The target is a DUF6894 domain-containing protein from the Rhizobium/Agrobacterium group.

Target sequence: MPHFYFHLATNGVVERDAEGIAFDTLEAAKLDAESSLFEMASEALARGKKPDVRSIDITDSAGTILAKVVLDQAG

Starting antibody Fv, numbered sequentially along each chain: VH: EVQLVESGGGLVKPGGSLRLSCAASGFTFSLYEMNWVRQAPGKGLEWVGRIDSKSNGGPTDYAAPVKGRFTISRDDSKNTLYLQMNSLKSEDTAVYYCTTEMYNKFRRTYESYWGQGTLVTVSS VL: QSVLTQPPSVSGAPGQRVTISCTGSSSNIGGGFDVYWYQQLPGTAPKLIIYGNKPGSSGVPDRFSASKSGPSASLAITGLQAEDEADYYCQSVDLSLGLGEVFGTGTKVTVL

In silico complex, binder last:
Amino acid sequence: MPHFYFHLATNGVVERDAEGIAFDTLEAAKLDAESSLFEMASEALARGKKPDVRSIDITDSAGTILAKVVLDQAG
Amino acid sequence: EVQLVESGGGLVKPGGSLRLSCAASGFTFSLYEMNWVRQAPGKGLEWVGRIDSKSNGGPTDYAAPVKGRFTISRDDSKNTLYLQMNSLKSEDTAVYYCTTEMYNKFRRTYESYWGQGTLVTVSS
Amino acid sequence: QSVLTQPPSVSGAPGQRVTISCTGSSSNIGGGFDVYWYQQLPGTAPKLIIYGNKPGSSGVPDRFSASKSGPSASLAITGLQAEDEADYYCQSVDLSLGLGEVFGTGTKVTVL
């Protein structure tokens, strides 16, 4: 089962994922990344906080970018 | 591994000043809002204030009892959060914690991280 | 009101259910914001155990649960165990404080 690495990006600052997550396919990894971004935005609003514009770069273990996932604007 | 380590606590006279530091490691410090929370001995938790990430402009917010006397700042190049405390009063005596929250993508939940705290005693 | 009100203590025998109330106002819990629950074991920093209805860290037993209604919230511990003996704090944001944070007064849980 391949590992996918989810690197969190905000305004050009990237927080790298050294651990990775196993998924059967890139499409499963993309859906998980989308769900994670939605959860971050929903929790910010529930706390009365300003949501950040964030994205996730999905890479393999060598750092090759396989997909970029962004949170669409609400509304 | 995420770690937060407070330092700079000690004994200070009323009206004095003290600067606390919180050294952060194991995460990209600049992305996260940081908070100060205090706990007087034998008492409950009290929020002191926060500083947002630089990506959100770095605004600060303070609890009413400390507004105008305390200043929160951060140095992202040193991964360090600061609390400057001026015009200290006996009611400021407390253990001071720095804390943050991070989304854990494996568990799909936010997790909080706290330092061990540093004791400030304001006494004549 | 700048705090959330909790009972000073609750107690139960092992295996029992205890609940901890957290009463706020329309400017905080009643405004629809999530309620955070912290556990503080003696001599340690607080630990987020639940926010909203979700566990706040790994290893939080599913016997911890939370709910809210209007300006009030409740933490429930079922199957009470000796290791649950701790201080518990609720927390929310408050509109009248410019979305500043407010903690509850704290509740000591004693296991008999």
């Amino acid at each position: 089962m391949p590992h996918f690495y989810f690197h969190l990006a905000t305004n050009g600052v990237v927080e790298r994922d050294a651990e990775g997550i196993a998924f059967d396919t890139l499409e499963a990894a993309k859906l998980d990344a989308e769900s994670s971004l939605f959860e971050m935005a929903s929790e910010a609003l529930a706390r009365g906080k300003k949501p950040d514009v964030r994205s996730i770069d999905i890479t393999d273990s060598a750092g090759t970018i396989l997909a970029k996932v962004v949170l669409d604007q609400a509304g | 591994e995420v770690q937060l380590v407070e330092s700079g606590g000690g004994l200070v006279k009323p009206g004095g000043s003290l600067r606390l530091s919180c050294a952060a490691s194991g995460f990209t410090f600049s992305l996260y809002e940081m908070n100060w929370v205090r706990q007087a001995p034998g008492k409950g938790l009290e929020w002191v204030g926060r500083i947002d990430s630089k990506s959100n402009g770095g605004p600060t917010d303070y609890a009413a009892p400390v507004k105008g006397r305390f200043t929160i700042s951060r140095d992202d190049s040193k991964n360090t959060l600061y609390l400057q405390m001026n015009s200290l009063k006996s009611e400021d005596t407390a253990v001071y914690y720095c804390t943050t929250e991070m989304y854990n993508k494996f568990r799909r939940t936010y997790e909080s991280y706290w330092g061990q705290g540093t004791l400030v005693t304001v006494s004549s | 009101q700048s705090v959330l009100t909790q009972p000073p203590s609750v107690s139960g025998a092992p295996g029992q259910r205890v609940t901890i109330s957290c009463t706020g106002s329309s400017s905080n819990i009643g405004g629809g914001f999530d309620v955070y629950w912290y556990q503080q074991l003696p001599g340690t920093a607080p630990k987020l155990i639940i926010y909203g209805n979700k566990p706040g860290s790994s290893g939080v037993p599913d016997r911890f649960s939370a709910s809210k209604s209007g300006p009030s919230a409740s933490l429930a511990i079922t199957g009470l165990q000796a290791e649950d003996e701790a201080d518990y704090y609720c927390q929310s944001v408050d509109l009248s404080l410019g979305l500043g944070e407010v903690f509850g007064t704290g509740t000591k849980v004693t296991v008999l």

All structures and binding outcomes here are computed predictions, untested by experiment.

The first variant carries heavy L31M in CDR-H1, where the leucine rests on target strand residues Thr10, Val13 and Glu15. The result is a large predicted gain, and this variant becomes the template. Met31 keeps those contacts and adds target Leu8, while heavy Thr28 gains a hydrogen bond to Glu15. The longer, flexible side chain probably fits the strand surface more closely.

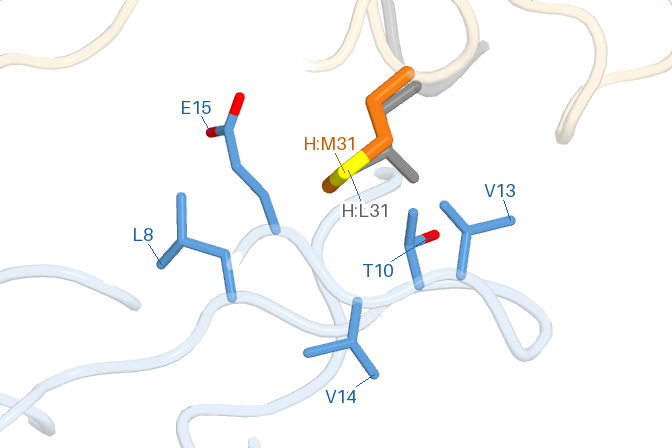
Heavy L31M with target Leu8, Thr10, Val13, Val14 and Glu15, showing the old side chain in gray, the new one in orange and the target in blue. Dashes in these pictures mark polar contacts in a single prediction; the description keeps to bonds found in a majority of the models.

Heavy S30D/Y110W changes a serine that grazes target Val13 and a CDR-H3 tyrosine that lies against Met40 and Glu43. The pair scores below the template. Asp30 settles on Val13 and Trp110 retains the tyrosine's partners, but light Tyr36 stops packing against Glu43. Either a charge beside a nonpolar residue or the bulkier ring could be responsible.

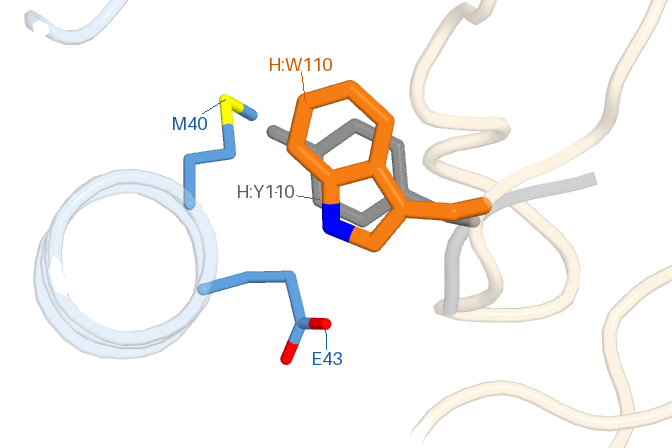
Heavy Y110W with target Met40 and Glu43.

Light Y36S removes a CDR-L1 ring that contacts target Glu43 and Arg47 and hydrogen-bonds to the former. This variant is predicted to bind more weakly. Serine only brushes Arg47, and light Phe33 and Leu99 lose contact with target Gly48. A small side chain apparently cannot span the two helix residues.

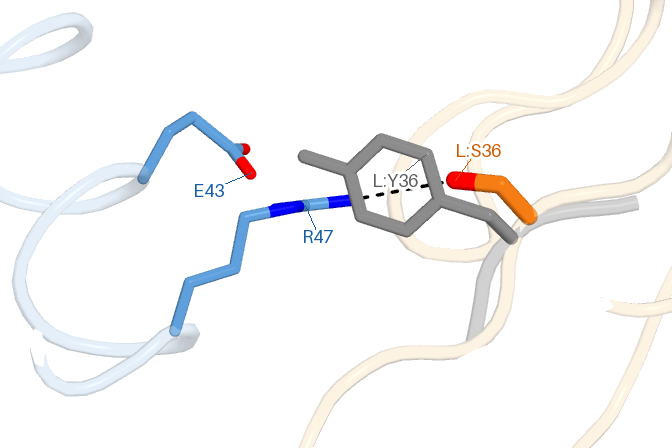
Light Y36S with target Glu43 and Arg47.

Heavy E101K reverses the charge of a CDR-H3 residue that forms a salt bridge with target Arg47. The swap is predicted to weaken binding. Lys101 finds no lasting partner, although heavy Glu33 picks up a bridge to Arg47. Placing a positive charge near that arginine is the likely cost.

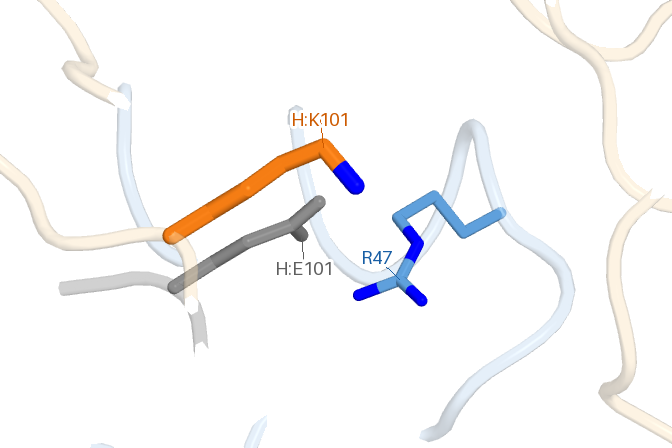
Heavy E101K with target Arg47.

In heavy K105L, the original CDR-H3 lysine lies against target Phe6 and Ile21 and pairs with Asp17. The variant scores above the template and replaces it. Leu105 gives up the salt bridge and only lightly touches target Phe6, Ile21, Asp32, Ser36, Met40 and Ile56. These contacts explain little, but this partly nonpolar patch may prefer an uncharged occupant.

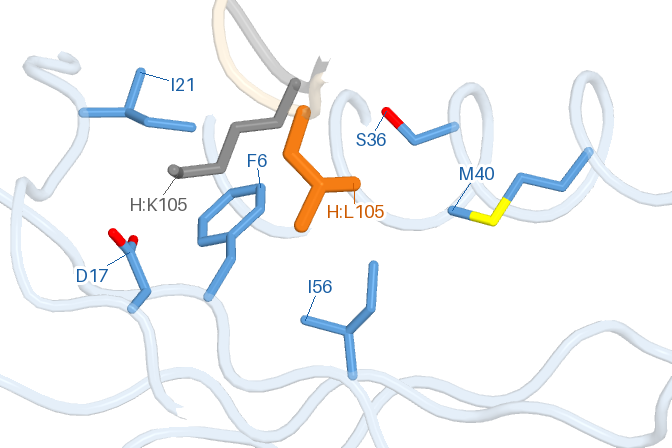
Heavy K105L with target Phe6, Asp17, Ile21, Ser36, Met40 and Ile56.

Light K54S/V93A shortens a CDR-L2 lysine paired with target Glu39 and a CDR-L3 valine resting on Arg47. Predicted binding is about the same, so the template stays. Ser54 has no steady contact, Ala93 grazes Arg47, and heavy Glu101 regains its bridge to that arginine. The Glu39 salt bridge seems dispensable, at least in this combination.

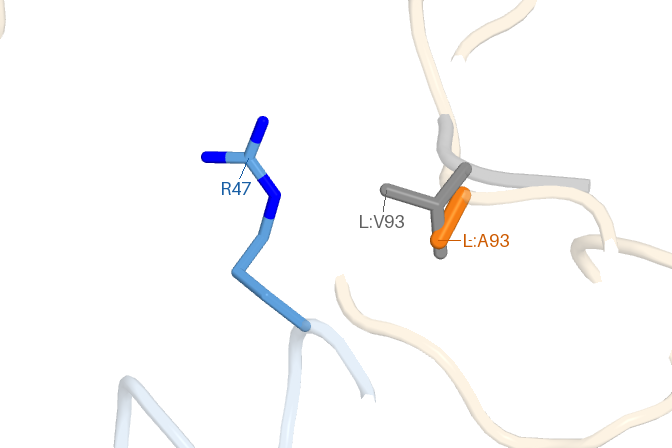
Light V93A with target Arg47.

Heavy E101V/R108K replaces Glu101, which has no stable target contact in the current template, and Arg108, which pairs with target Asp32. The variant is predicted to bind more tightly, and both swaps are carried forward. Lys108 keeps the salt bridge and adds hydrogen bonds to the Asp32 backbone and to target Ser36, while Val101 makes no steady contact. Better polar contacts or removal of an underused charge could each account for the gain.

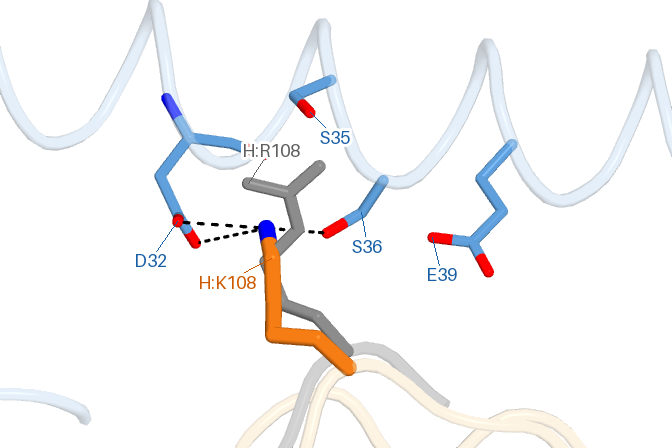
Heavy R108K with target Asp32, Ser35, Ser36 and Glu39.

The next variant combines heavy S55L with light L99Y. The CDR-H2 serine touches target Asn11 and bonds to it through the backbone, and the CDR-L3 leucine rests on Lys49. The pair scores level with the template and is not retained. Leu55 shifts to target Val13 and Tyr99 covers Gly48 and Lys49, so new contacts may simply offset lost ones.

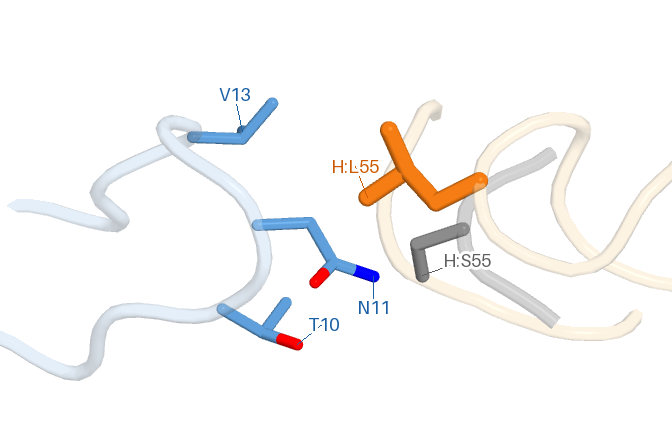
Heavy S55L with target Thr10, Asn11 and Val13.

Light V93E puts an acid in place of the valine that lies against target Arg47. This is a poorer predicted binder, even though Glu93 forms salt bridges with both Arg47 and Lys49. Light Asp34 and Gln91 lose hydrogen bonds to Arg47, but they also do so in the neutral variant containing Ala93. Since light Glu101 already serves this basic patch, a further acid may cost more in desolvation and repulsion than it returns.

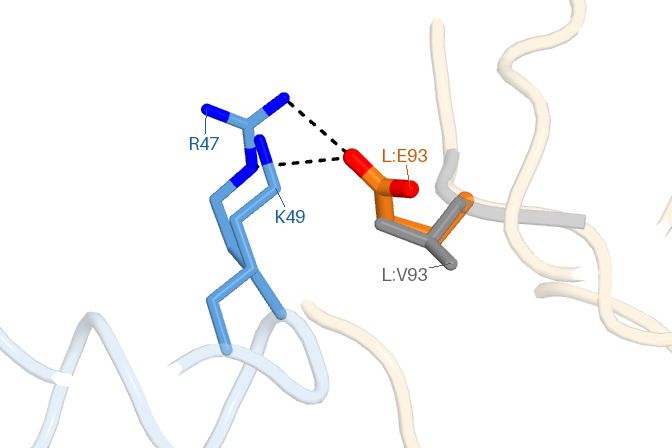
Light V93E with target Arg47 and Lys49.

Heavy S30N revisits the serine at the edge of target Val13. The prediction is essentially unchanged, and serine stays. Asn30 makes the same glancing contact, suggesting a peripheral position that tolerates a small, neutral polar residue.

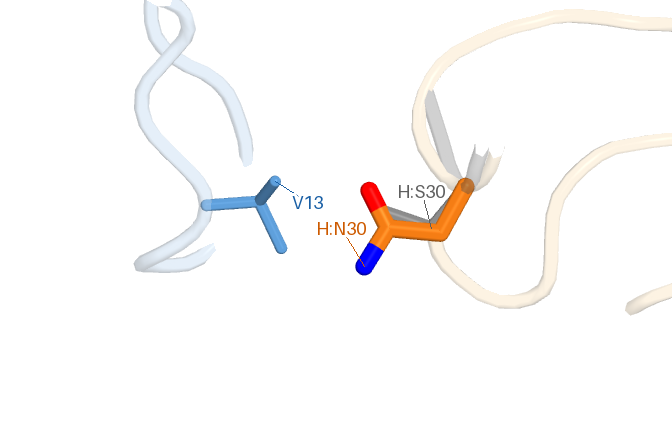
Heavy S30N with target Val13.

Light V93T adds a hydroxyl while preserving the shape of the valine beside target Arg47. It scores on a par with the template and is set aside. Thr93 keeps the packing and bonds to the Arg47 backbone, while light Asp34 and Gln91 again lose their bonds to that residue. The exchange appears roughly even.

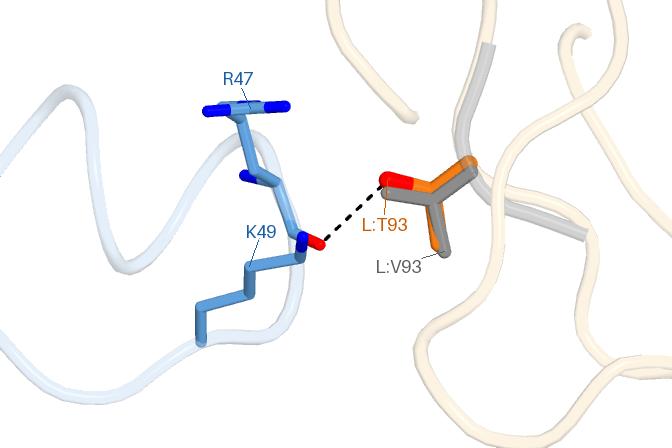
Light V93T with target Arg47 and Lys49.

Heavy L105Y enlarges a leucine that, in the present template, sits against target Phe6 and Leu8. The swap is predicted to strengthen binding and enters the template. Tyr105 contacts target Phe6, Ile21, Ala33, Ser36 and Ile56, and hydrogen-bonds to Asp32 and the Ala33 backbone, although heavy Lys108 loses its bond to the Asp32 backbone. The ring probably fills the nonpolar space between strands and helix while its hydroxyl satisfies the polar rim.

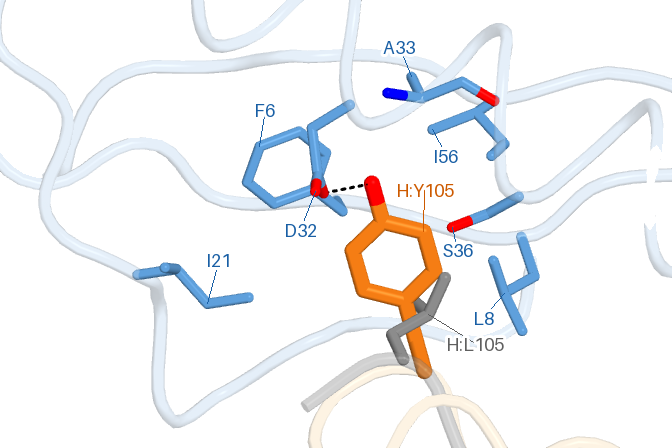
Heavy L105Y with target Phe6, Leu8, Ile21, Asp32, Ala33, Ser36 and Ile56.

Heavy S55A/N56Y alters the CDR-H2 serine on target Asn11 and the adjacent asparagine, which touches Lys50 and hydrogen-bonds to Arg54. There is no clear predicted change, and neither swap is kept. Ala55 stays on Asn11, while Tyr56 lies along target Lys50 and Pro51 and bonds to the Pro51 backbone. These loop contacts seem interchangeable with the old ones.

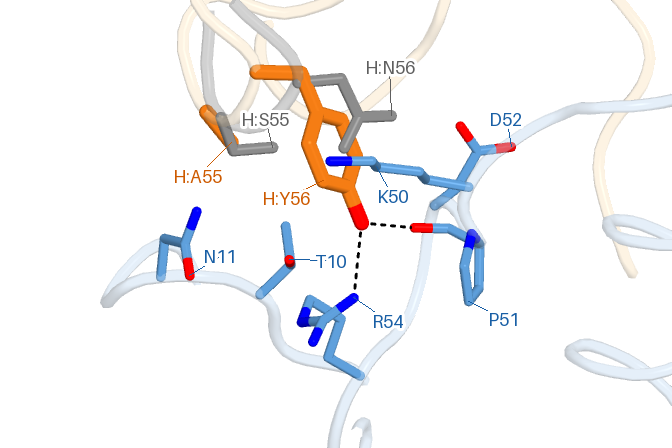
Heavy S55A/N56Y with target Thr10, Asn11, Lys50, Pro51, Asp52 and Arg54.

Heavy F27W/V101G changes two residues that only skim the target, at Glu15 and Asp52 respectively. The outcome is a predicted loss. Both replacements remain marginal, but heavy Tyr105 loses target Ile56 and heavy Tyr110 loses Met40. The effect is probably indirect, with glycine loosening CDR-H3 or tryptophan disturbing CDR-H1.

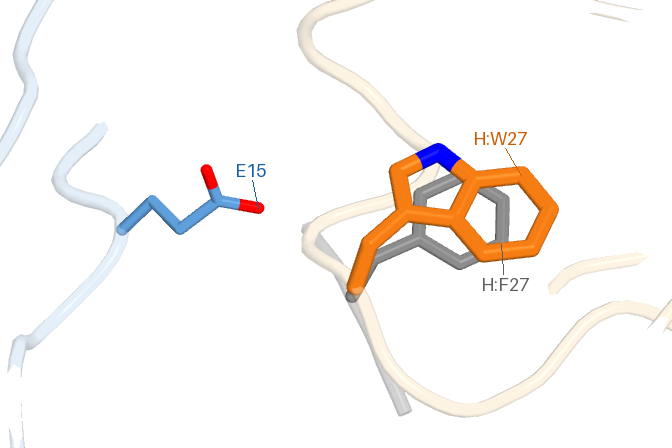
Heavy F27W with target Glu15.

Heavy F106W enlarges the CDR-H3 ring that rests on target Ile21. The variant scores about the same as the template, which is retained. Trp106 keeps Ile21 and reaches target Asp17, but extra contact with a charged residue apparently adds little.

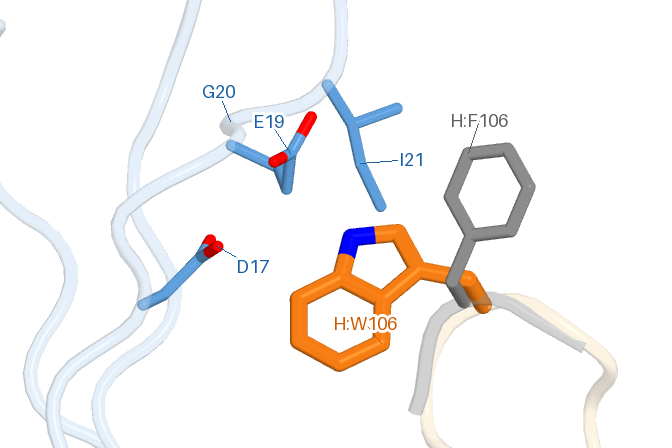
Heavy F106W with target Asp17, Glu19, Gly20 and Ile21.

The best design overall carries heavy L31M/E101V/K105Y/R108K and the original light chain. It has a confidently modelled interface and is predicted to bind far more tightly than the starting Fv.

Final sequence: VH: EVQLVESGGGLVKPGGSLRLSCAASGFTFSMYEMNWVRQAPGKGLEWVGRIDSKSNGGPTDYAAPVKGRFTISRDDSKNTLYLQMNSLKSEDTAVYYCTTVMYNYFRKTYESYWGQGTLVTVSS VL: QSVLTQPPSVSGAPGQRVTISCTGSSSNIGGGFDVYWYQQLPGTAPKLIIYGNKPGSSGVPDRFSASKSGPSASLAITGLQAEDEADYYCQSVDLSLGLGEVFGTGTKVTVL

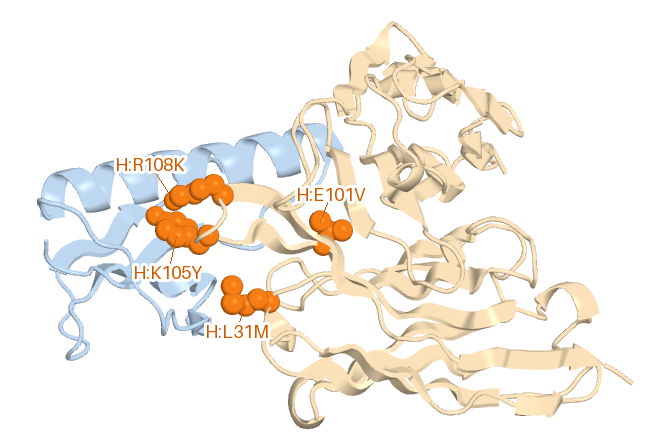
The final complex, with the target in pale blue, the binder in pale orange and the side chains that differ from the start as orange spheres.

For this target, the predictions favor a flexible nonpolar residue at heavy 31, across target Leu8, Thr10, Val13 and Glu15, and a tyrosine at heavy 105, between Phe6, Ile21, Ile56 and the helix at Asp32. They favor lysine at heavy 108 facing Asp32 and Ser36 together with valine at heavy 101, though these were only introduced as a pair. Tyrosines at heavy 103, heavy 110 and light 36 cover the target helix from Ser36 to Arg47, and light Glu101 and heavy Glu33 meet the basic patch at Arg47 and Lys49. Light 93 suits a small, uncharged side chain, while heavy 55, 56 and 106 and light 54 and 99 appear tolerant.

The predictions disfavor lysine at heavy 101, serine in place of light Tyr36, an extra acid at light 93, and the heavy combinations S30D/Y110W and F27W/V101G. In these models, a close fit to the target's nonpolar surfaces counts for more than additional salt bridges.